Engineer: The target is a DUF1904 family protein from Lacrimispora sp., possibly just one domain of it: MPRLVFKNIEKEDVKKFSLERVEELSRIIGCPQDWITFEYMENTVFNGGIDITKQSLYVEISWFKREQEIQDRLAAEIHSALDKQFGGAREITIIFYELEKENYYENGEHY

The starting nanobody, numbered sequentially along the chain, is: QVQLQESGGGLVQAGGSLRLSCAASGSLAGYPVTGWYRQAPGKQREFVAISSEDYIEYAGSVKGRFTISRDNAKNTVYLQMNSLEPEDTAVYYCNVNNRADGYWGQGTQVTVSA

Predicted complex (target, then binder):
Amino acid sequence: MPRLVFKNIEKEDVKKFSLERVEELSRIIGCPQDWITFEYMENTVFNGGIDITKQSLYVEISWFKREQEIQDRLAAEIHSALDKQFGGAREITIIFYELEKENYYENGEHY
Amino acid sequence: QVQLQESGGGLVQAGGSLRLSCAASGSLAGYPVTGWYRQAPGKQREFVAISSEDYIEYAGSVKGRFTISRDNAKNTVYLQMNSLEPEDTAVYYCNVNNRADGYWGQGTQVTVSA
């Protein structure tokens, strides 16, 4: 259900986050743990020609949205856990993308 | 859309038991995931239990005392609550999910007196 894509973070740190957090995330969302995927994506970010990749951490979340209260709690848990994992050294941005049933295909058919 | 209605709440003394029921307006066959959450006054809604075909999990505070189950023939989800404590006092909500949709019941009050 939720697809989490991590950018500007090391592959092993994504693996660690997934092991330590999937239980709490599943409880917040109300889904089984194996519905939550944690994807590592290699990324480079420039600001006016300056490489700022190590200054920022992005988590992009695609999901079939639940209530805003649940989304807020999910964002807060992810932020808090990542902030602790990196000792407050990273700027963390979390972006949600709401999936539409008609636009999500599995095995050639949408929901 | 499925509509859910909880029942079976009430007042009980500490150490007692209650069985909550959550009746669905239609078939639960399309909703493999069921859950229970609770909300005490002034607190956020918190996780109690979740179940699917290959997965059952309970909050640490209720593990060993509460049991989630469901009866597909009756389209009903259950929460058996044993050894109740005053800290279990809350409104209890049932929840059903598939990957795309989730639905909540209206809630039933459980009050555990010392």
């Amino acid at each position: 259900m939720p697809r989490l894509v991590f950018k500007n973070i090391e592959k092993e740190d994504v693996k660690k986050f997934s092991l330590e957090r999937v239980e709490e995330l599943s409880r917040i969302i109300g889904c089984p743990q194996d519905w939550i995927t944690f994807e590592y994506m290699e990324n480079t970010v420039f600001n006016g020609g300056i490489d700022i990749t190590k200054q920022s951490l992005y988590v992009e979340i695609s999901w079939f949205k639940r209530e805003q209260e649940i989304q807020d709690r999910l964002a807060a848990e992810i932020h808090s856990a990542l902030d602790k994992q990196f000792g407050g050294a990273r700027e963390i941005t979390i972006i949600f993308y709401e999936l539409e049933k008609e636009n999500y295909y599995e095995n050639g058919e949408h929901y | 859309q499925v509509q859910l209605q909880e029942s079976g709440g009430g007042l009980v003394q500490a150490g007692g038991s209650l069985r909550l029921s959550c009746a669905a307006s239609g078939s639960l066959a399309g909703y493999p995931v069921t859950g229970w959450y609770r909300q005490a006054p002034g607190k956020q809604r918190e996780f109690v239990a979740i179940s699917s075909e290959d997965y059952i999990e309970y909050a640490g505070s209720v593990k060993g005392r509460f049991t989630i189950s469901r009866d597909n023939a009756k389209n009903t989800v259950y929460l058996q609550m044993n050894s109740l404590e005053p800290e279990d006092t809350a409104v209890y909500y049932c929840n059903v999910n598939n990957r795309a949709d989730g639905y909540w019941g209206q809630g039933t009050q459980v009050t555990v007196s010392a």

Analyst: All structures and outcomes here are predictions, untested by experiment.

Engineer: What do Y58K, R99G and D101E do to the starting binder?

Analyst: In CDR2, Tyr58 grazes target Arg27. In CDR3, Arg99 rests against target Trp35 and Tyr111, while Asp101 pairs with target Lys101 and hydrogen-bonds through its backbone to target Arg66. The predicted effect is negative. Glu101 keeps the salt bridge and Lys58 gains a backbone bond to Arg27, but Gly99 leaves the aromatics largely uncovered and four hydrogen bonds to Arg66 disappear. Glycine may loosen the loop. The starting design remains our reference.

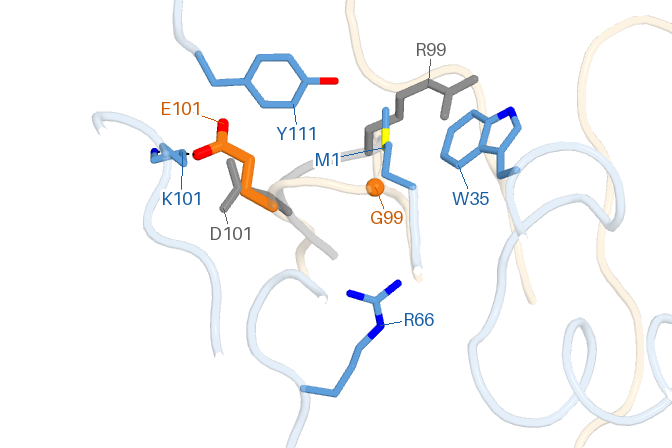
R99G and D101E near target Trp35, Arg66, Lys101 and Tyr111, with old side chains gray, new ones orange and target residues blue. Dashes in these pictures mark polar contacts in a single prediction; only those that persist from model to model count as bonds in the text.

Engineer: What about N97S, R99L and A100L, all in CDR3?

Analyst: Asn97 hydrogen-bonds to target Arg66 and the target's Gly30 backbone, Arg99 covers Trp35 and Tyr111, and Ala100 nestles against target Phe64, Lys101 and Tyr111. This mutant has a negative predicted effect. The leucines keep that packing, with Leu99 also reaching target Met1 and Phe64, but the shorter Ser97 loses both bonds, which may outweigh the gain.

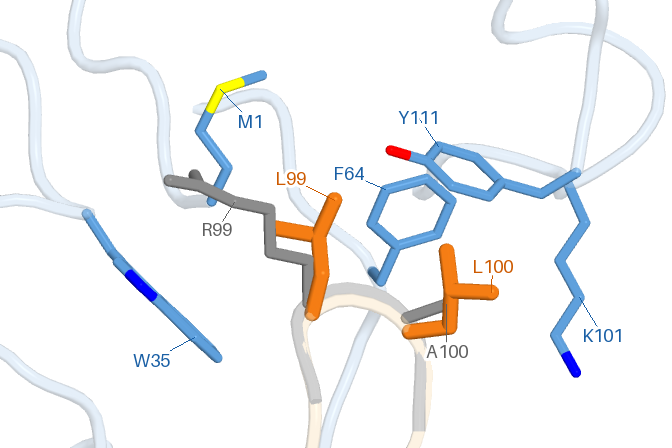
R99L and A100L beside target Met1, Trp35, Phe64, Lys101 and Tyr111.

Engineer: And A29S, E57D and R99P?

Analyst: Ala29 in CDR1 has no lasting contact. Glu57 in CDR2 forms a salt bridge with target Arg27, near the like-charged target Glu23, and Arg99 lies on the two aromatics. The predicted effect is positive, making this the reference. Asp57 keeps the bridge, Pro99 keeps the packing, Ser29 stays clear, and binder Tyr58 gains a backbone bond to Arg27. Proline may stiffen CDR3 while offering a nonpolar surface, though its share isn't isolated.

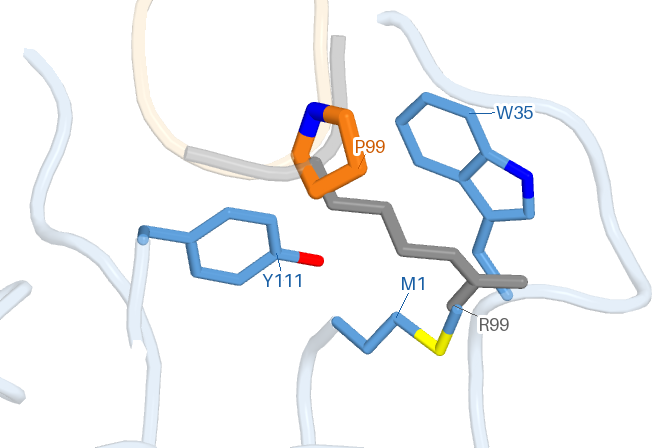
R99P with target Met1, Trp35 and Tyr111.

Engineer: How does that reference respond to N98Q, P99R and G102T?

Analyst: Asn98 makes a backbone hydrogen bond with target Arg66, Gly102 brushes the same arginine, and Pro99 meets Trp35 and Tyr111. The predicted effect is strongly negative. Arg99 finds a salt bridge to target Glu106 and Thr102 leans on Arg66, but binder positions 98 and 100 lose their backbone bonds to it. The loop's fit around Arg66 seems to matter more than an added charge pair.

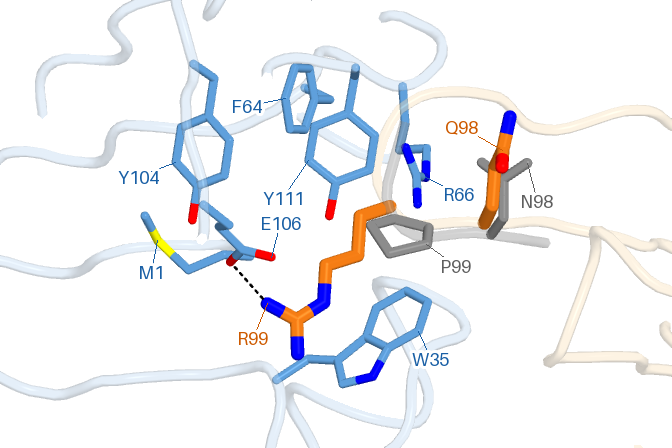
P99R and N98Q among target Trp35, Arg66, Glu106 and Tyr111.

Engineer: Suppose the substitutions are D57E, D101Q and G102I.

Analyst: Asp57 pairs with target Arg27, Asp101 holds target Lys101 and Arg66, and Gly102 skims Arg66. Here the predicted effect is negative. Glu57 retains its bridge and Ile102 contacts Arg66, but neutral Gln101 merely rests against the lysine, and positions 100 and 101 lose their bonds to Arg66. Those losses are the likely cost.

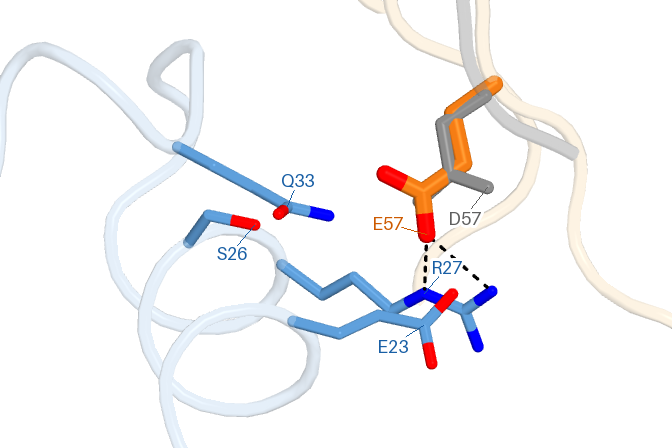
D57E near target Glu23, Ser26, Arg27 and Gln33.

Engineer: What happens in CDR2 with Y55I, Y58Q and A59M?

Analyst: Tyr55 lies against target Pro32 and Gln33, hydrogen-bonding to the latter. Tyr58 bonds to Arg27 through its backbone, and Ala59 hardly reaches that arginine. The predicted effect comes out negative. Gln58 preserves the backbone bond, but Ile55 and Met59 make no lasting contact. Isoleucine probably cannot replace the reach and flat face of tyrosine.

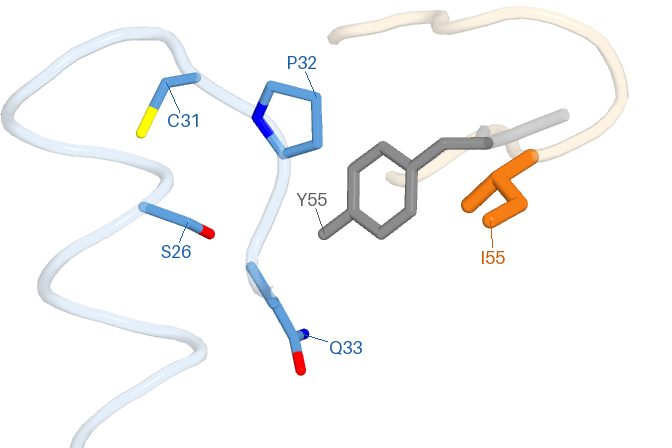
Y55I opposite target Ser26, Cys31, Pro32 and Gln33.

Engineer: And G30N, T34S and G102S?

Analyst: The binder's Gly30 and Thr34, in CDR1, have no stable target contact, and Gly102 only grazes Arg66. The predicted effect is positive, and all three carry into the new reference. Ser102 now sits against Arg66, and Pro99 gains a backbone bond to it, while binder Ala100 loses its own and framework Trp104 loses a bond to target Glu67. CDR3 may settle better around the arginine, though Asn30 and Ser34, still out of contact, could help indirectly.

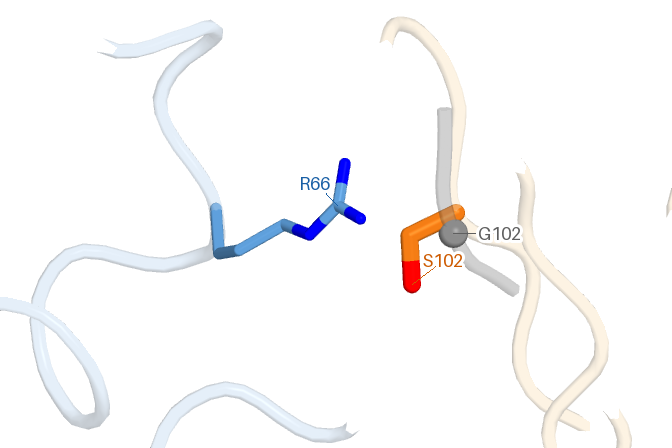
G102S next to target Arg66.

Engineer: What follows from I50A, P99D and D101E?

Analyst: Ile50 in CDR2 covers target Gly30 and Cys31, Pro99 engages Trp35, Tyr111 and Arg66, and Asp101 pairs with Lys101. A large negative effect is predicted. Glu101 keeps the pair, but Ala50 falls out of contact and binder Tyr55 loses its hydrogen bond. Asp99 bonds to Tyr111 while giving up Trp35 and Arg66. Losing nonpolar cover in two places probably hurts.

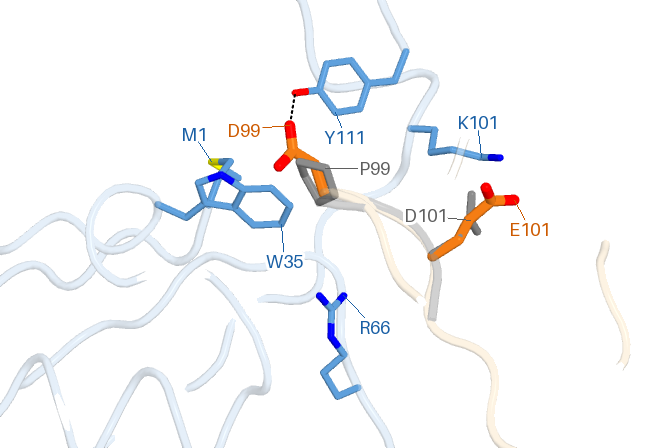
P99D and D101E with target Trp35, Arg66, Lys101 and Tyr111.

Engineer: How about Y55V, P99N and S102K?

Analyst: Tyr55 covers target Pro32 and Gln33, Pro99 lies on the aromatics, and both Pro99 and Ser102 touch Arg66. The predicted effect is sharply negative, with no reliable binding arrangement from which to read contacts. Possibly two packing sites weaken while the new lysine repels Arg66.

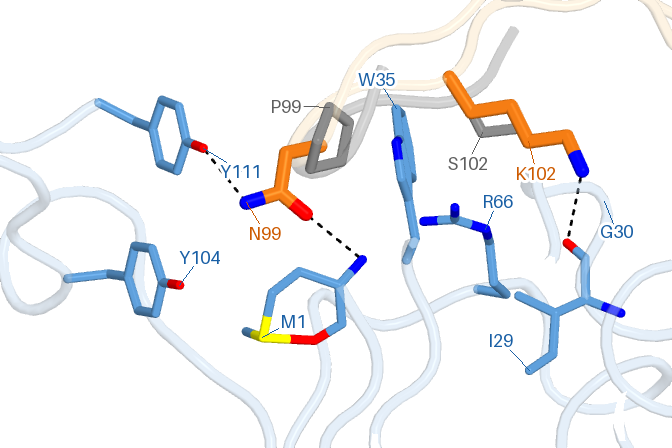
P99N and S102K near target Trp35, Arg66 and Tyr111.

Engineer: What if we take Y55E, N97V and P99F?

Analyst: Tyr55 and Pro99 have those same partners, and Asn97 bonds to the target's Gly30 backbone. The predicted effect is negative. Phe99 spreads across target Met1, Trp35, Phe64, Tyr104 and Tyr111, and Val97 touches Trp35, but the Gly30 bond and the bonds from positions 98 and 99 to Arg66 vanish. Glu55 keeps its neighbors yet, like binder Asp54, sits near target Asp34. Extra packing apparently cannot offset lost bonds and charge repulsion.

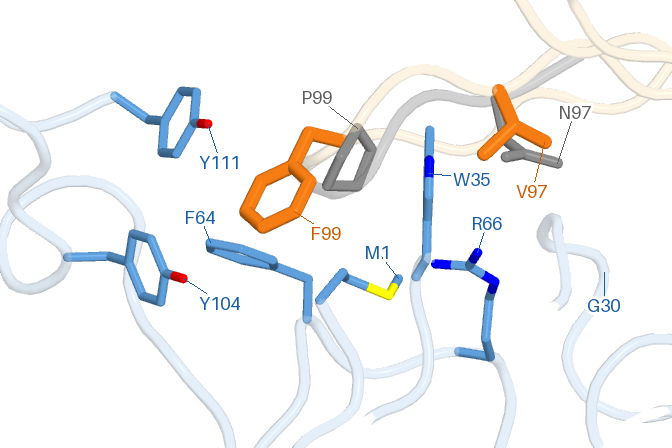
P99F and N97V among target Gly30, Trp35, Phe64, Arg66 and Tyr111.

Engineer: And S52A, D54G and S102D?

Analyst: In CDR2, Ser52 brushes target Pro32 and Asp54 has no regular partner, while Ser102 rests on Arg66. The predicted effect is neutral, so the reference stays. Ala52 and Gly54 remain peripheral, and Asp102 touches Arg66 without forming a salt bridge. Binder Tyr55 loses its bond to Gln33, suggesting that bond is dispensable.

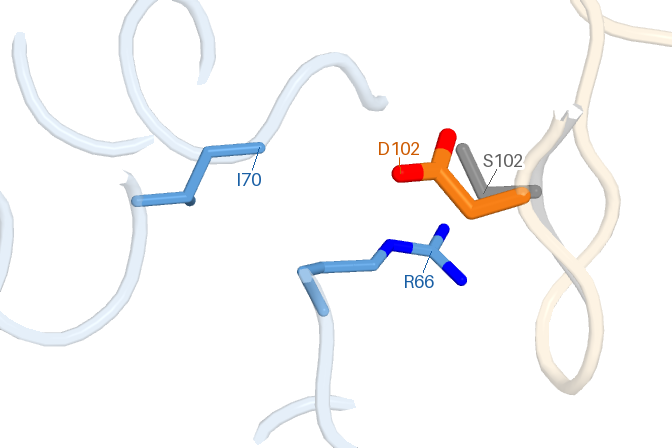
S102D beside target Arg66 and Ile70.

Engineer: Where do I50V, Y55H and Y58H lead?

Analyst: Ile50 and Tyr55 together cover the target loop from Gly30 to Gln33, and Tyr58 bonds to Arg27. The predicted effect is heavily negative. His58 keeps the backbone bond, but Val50 and His55 only skim the loop. New framework contacts, Tyr37 with target Gly30 and Gln44 with target Arg73, don't compensate. The smaller side chains seem to leave the loop underpacked.

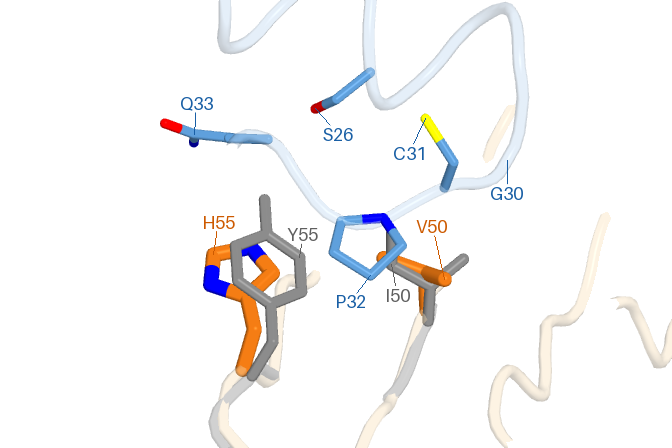
Y55H and I50V facing target Gly30, Cys31, Pro32 and Gln33.

Engineer: What about Y55H together with N97D and S102Y?

Analyst: Tyr55 holds target Pro32 and Gln33, Asn97 bonds to target Gly30, and Ser102 touches Arg66. This combination's predicted effect is strongly negative. His55 makes only glancing contact, and Tyr102 lies against Arg66. Asp97 trades the Gly30 bond for Trp35 contact and a salt bridge with Arg66, which loses its backbone bonds from positions 98 and 99. Although binder Trp104 regains its bond to Glu67, the bridge seems a poor exchange.

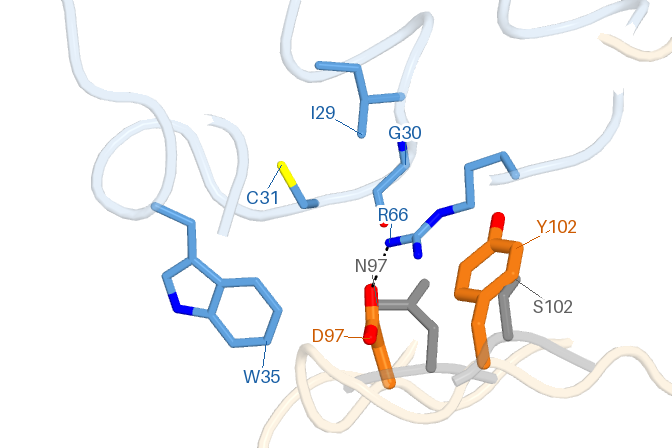
N97D and S102Y around target Gly30, Trp35 and Arg66.

Engineer: Take S34T, D57E and A100P.

Analyst: Ser34 is out of contact, Asp57 pairs with target Arg27, and Ala100 fits against target Phe64, Lys101 and Tyr111. The predicted effect is severely negative, and no dependable complex emerges. Thr34 and Glu57 both worked in the starting model, so suspicion falls on Pro100. A second consecutive proline may overconstrain CDR3.

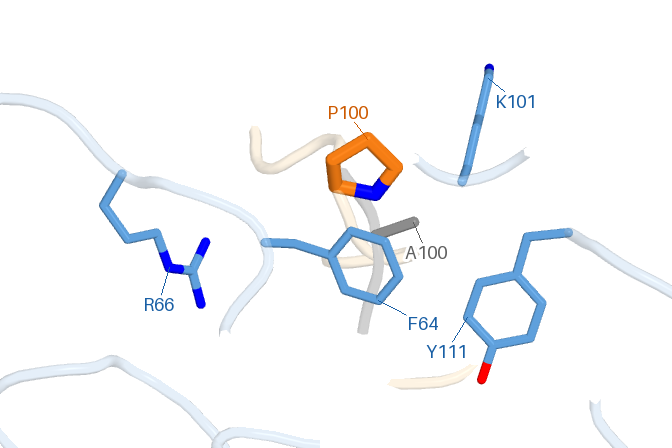
A100P with target Phe64, Arg66, Lys101 and Tyr111.

Engineer: How do N97Y, D101S and S102N fare?

Analyst: Asn97 bonds to target Gly30, Asp101 pairs with target Lys101, and Ser102 sits on Arg66. The predicted effect is very negative, leaving the binder's placement uncertain. Tyrosine may be too bulky at 97, and serine cannot supply the charge at 101, but neither explanation is established.

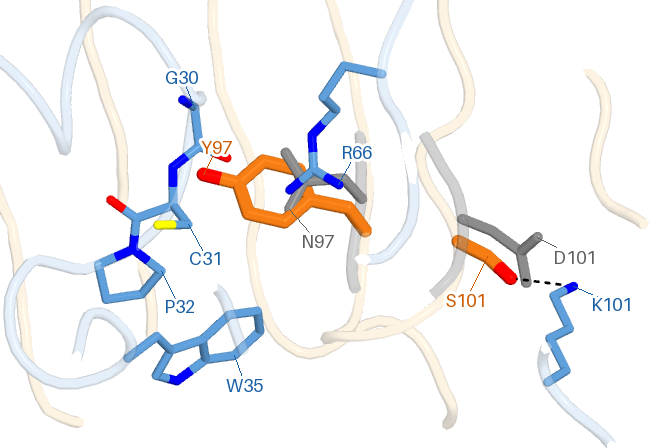
N97Y and D101S near target Gly30, Trp35, Arg66 and Lys101.

Engineer: And V33E, N97M and D101H?

Analyst: Val33 in CDR1 nestles against target Pro32 and Trp35, while Asn97 and Asp101 hold target Gly30 and Lys101. The prediction shows a large negative effect, without a trustworthy docked structure. Plausibly, glutamate puts a charge against a nonpolar patch just as two polar anchors are removed.

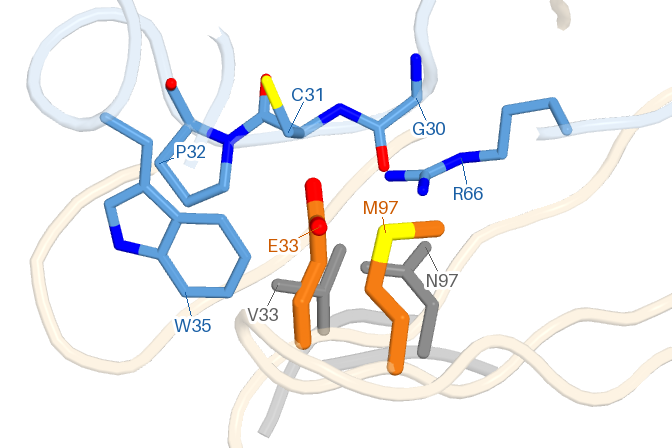
N97M and V33E beside target Gly30, Pro32, Trp35 and Arg66.

Engineer: What do N97V, N98Y and D101Y do?

Analyst: The original residues link to target Gly30, Arg66 and Lys101, respectively. The predicted effect is markedly negative. Val97 touches Trp35 and Tyr98 touches Tyr111, with both old hydrogen bonds gone. Tyr101 replaces the salt bridge with a hydrogen bond, and binder Ala100 loses contact with Lys101. Added bulk seems unable to replace specific polar links.

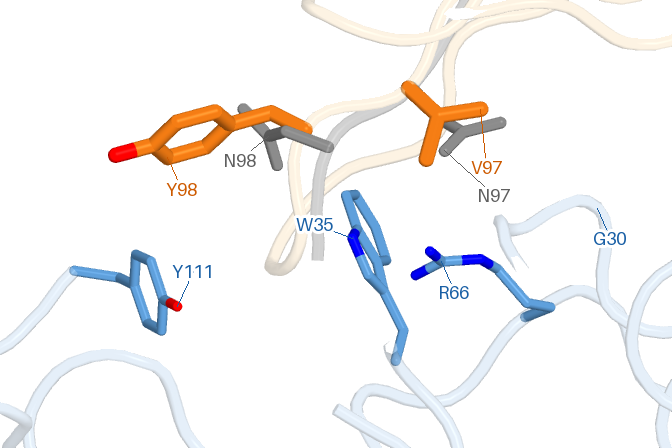
N97V and N98Y among target Gly30, Trp35, Arg66 and Tyr111.

Engineer: What about S52A and D54G with D57N?

Analyst: Ser52 grazes target Pro32, Asp54 is out of contact, and Asp57 pairs with Arg27 near Glu23. The predicted effect is essentially nil, so these are not carried forward. Positions 52 and 54 stay peripheral, and Tyr55 again loses its hydrogen bond. Asn57 bonds to both Glu23 and Arg27, so relief from repulsion may balance the lost salt bridge.

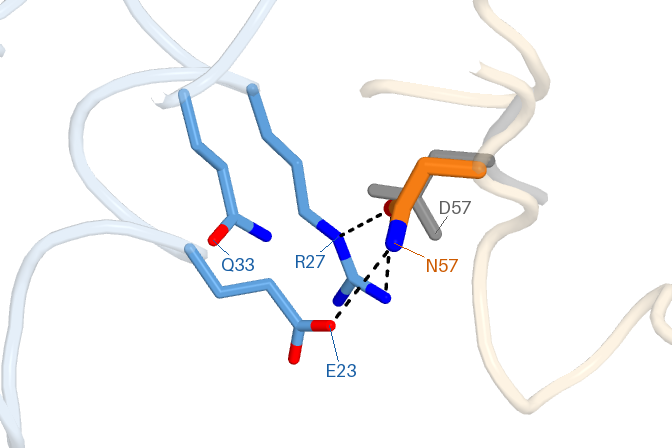
D57N with target Glu23, Arg27 and Gln33.

Engineer: Which design is best overall, and what does this target want?

Analyst: The standing reference, carrying A29S, G30N, T34S, E57D, R99P and G102S, has a confidently modelled interface and a large positive predicted effect relative to the start: QVQLQESGGGLVQAGGSLRLSCAASGSLSNYPVSGWYRQAPGKQREFVAISSEDYIDYAGSVKGRFTISRDNAKNTVYLQMNSLEPEDTAVYYCNVNNPADSYWGQGTQVTVSA

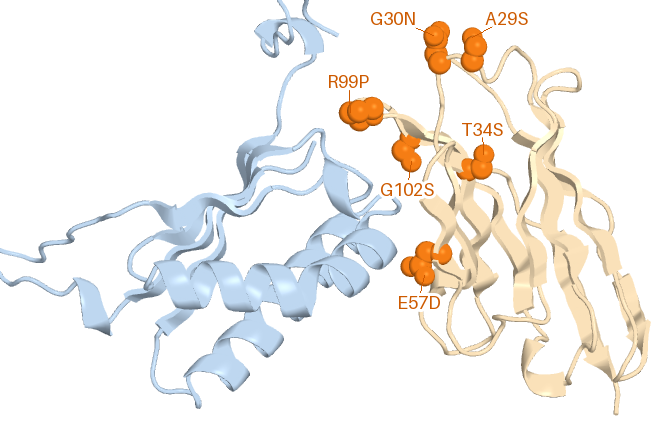
The final complex, with the target pale blue, the binder pale orange and side chains that differ from the start as orange spheres.

Analyst: Substitutions came in groups, so individual preferences are inferences. The predictions favor covering the target's Gly30 to Trp35 stretch with nonpolar Val33, full-sized Ile50 and aromatic Tyr55, whose ring appears more important than its hydrogen bond. Target Arg27 is held by framework Tyr37 and Phe47, the backbone at 58, and a short acid or amide at 57. The framework backbone at Arg45 bonds to target Arg73.

In CDR3, they favor Asn97 bonding to target Gly30, and Asn98 and Pro99 presenting their backbone to target Arg66. Pro99 and small Ala100 fit against the target's aromatics, Asp101 answers target Lys101, and serine or aspartate suits 102. Binder positions 52 and 54 look tolerant.

They disfavor shrinking 50 or 55, placing acids against the nonpolar patches or near target Asp34, proline at 100, and removing the charge at 101. They also disfavor gaining packing or salt bridges at the expense of CDR3's hydrogen bonds to Gly30 and Arg66.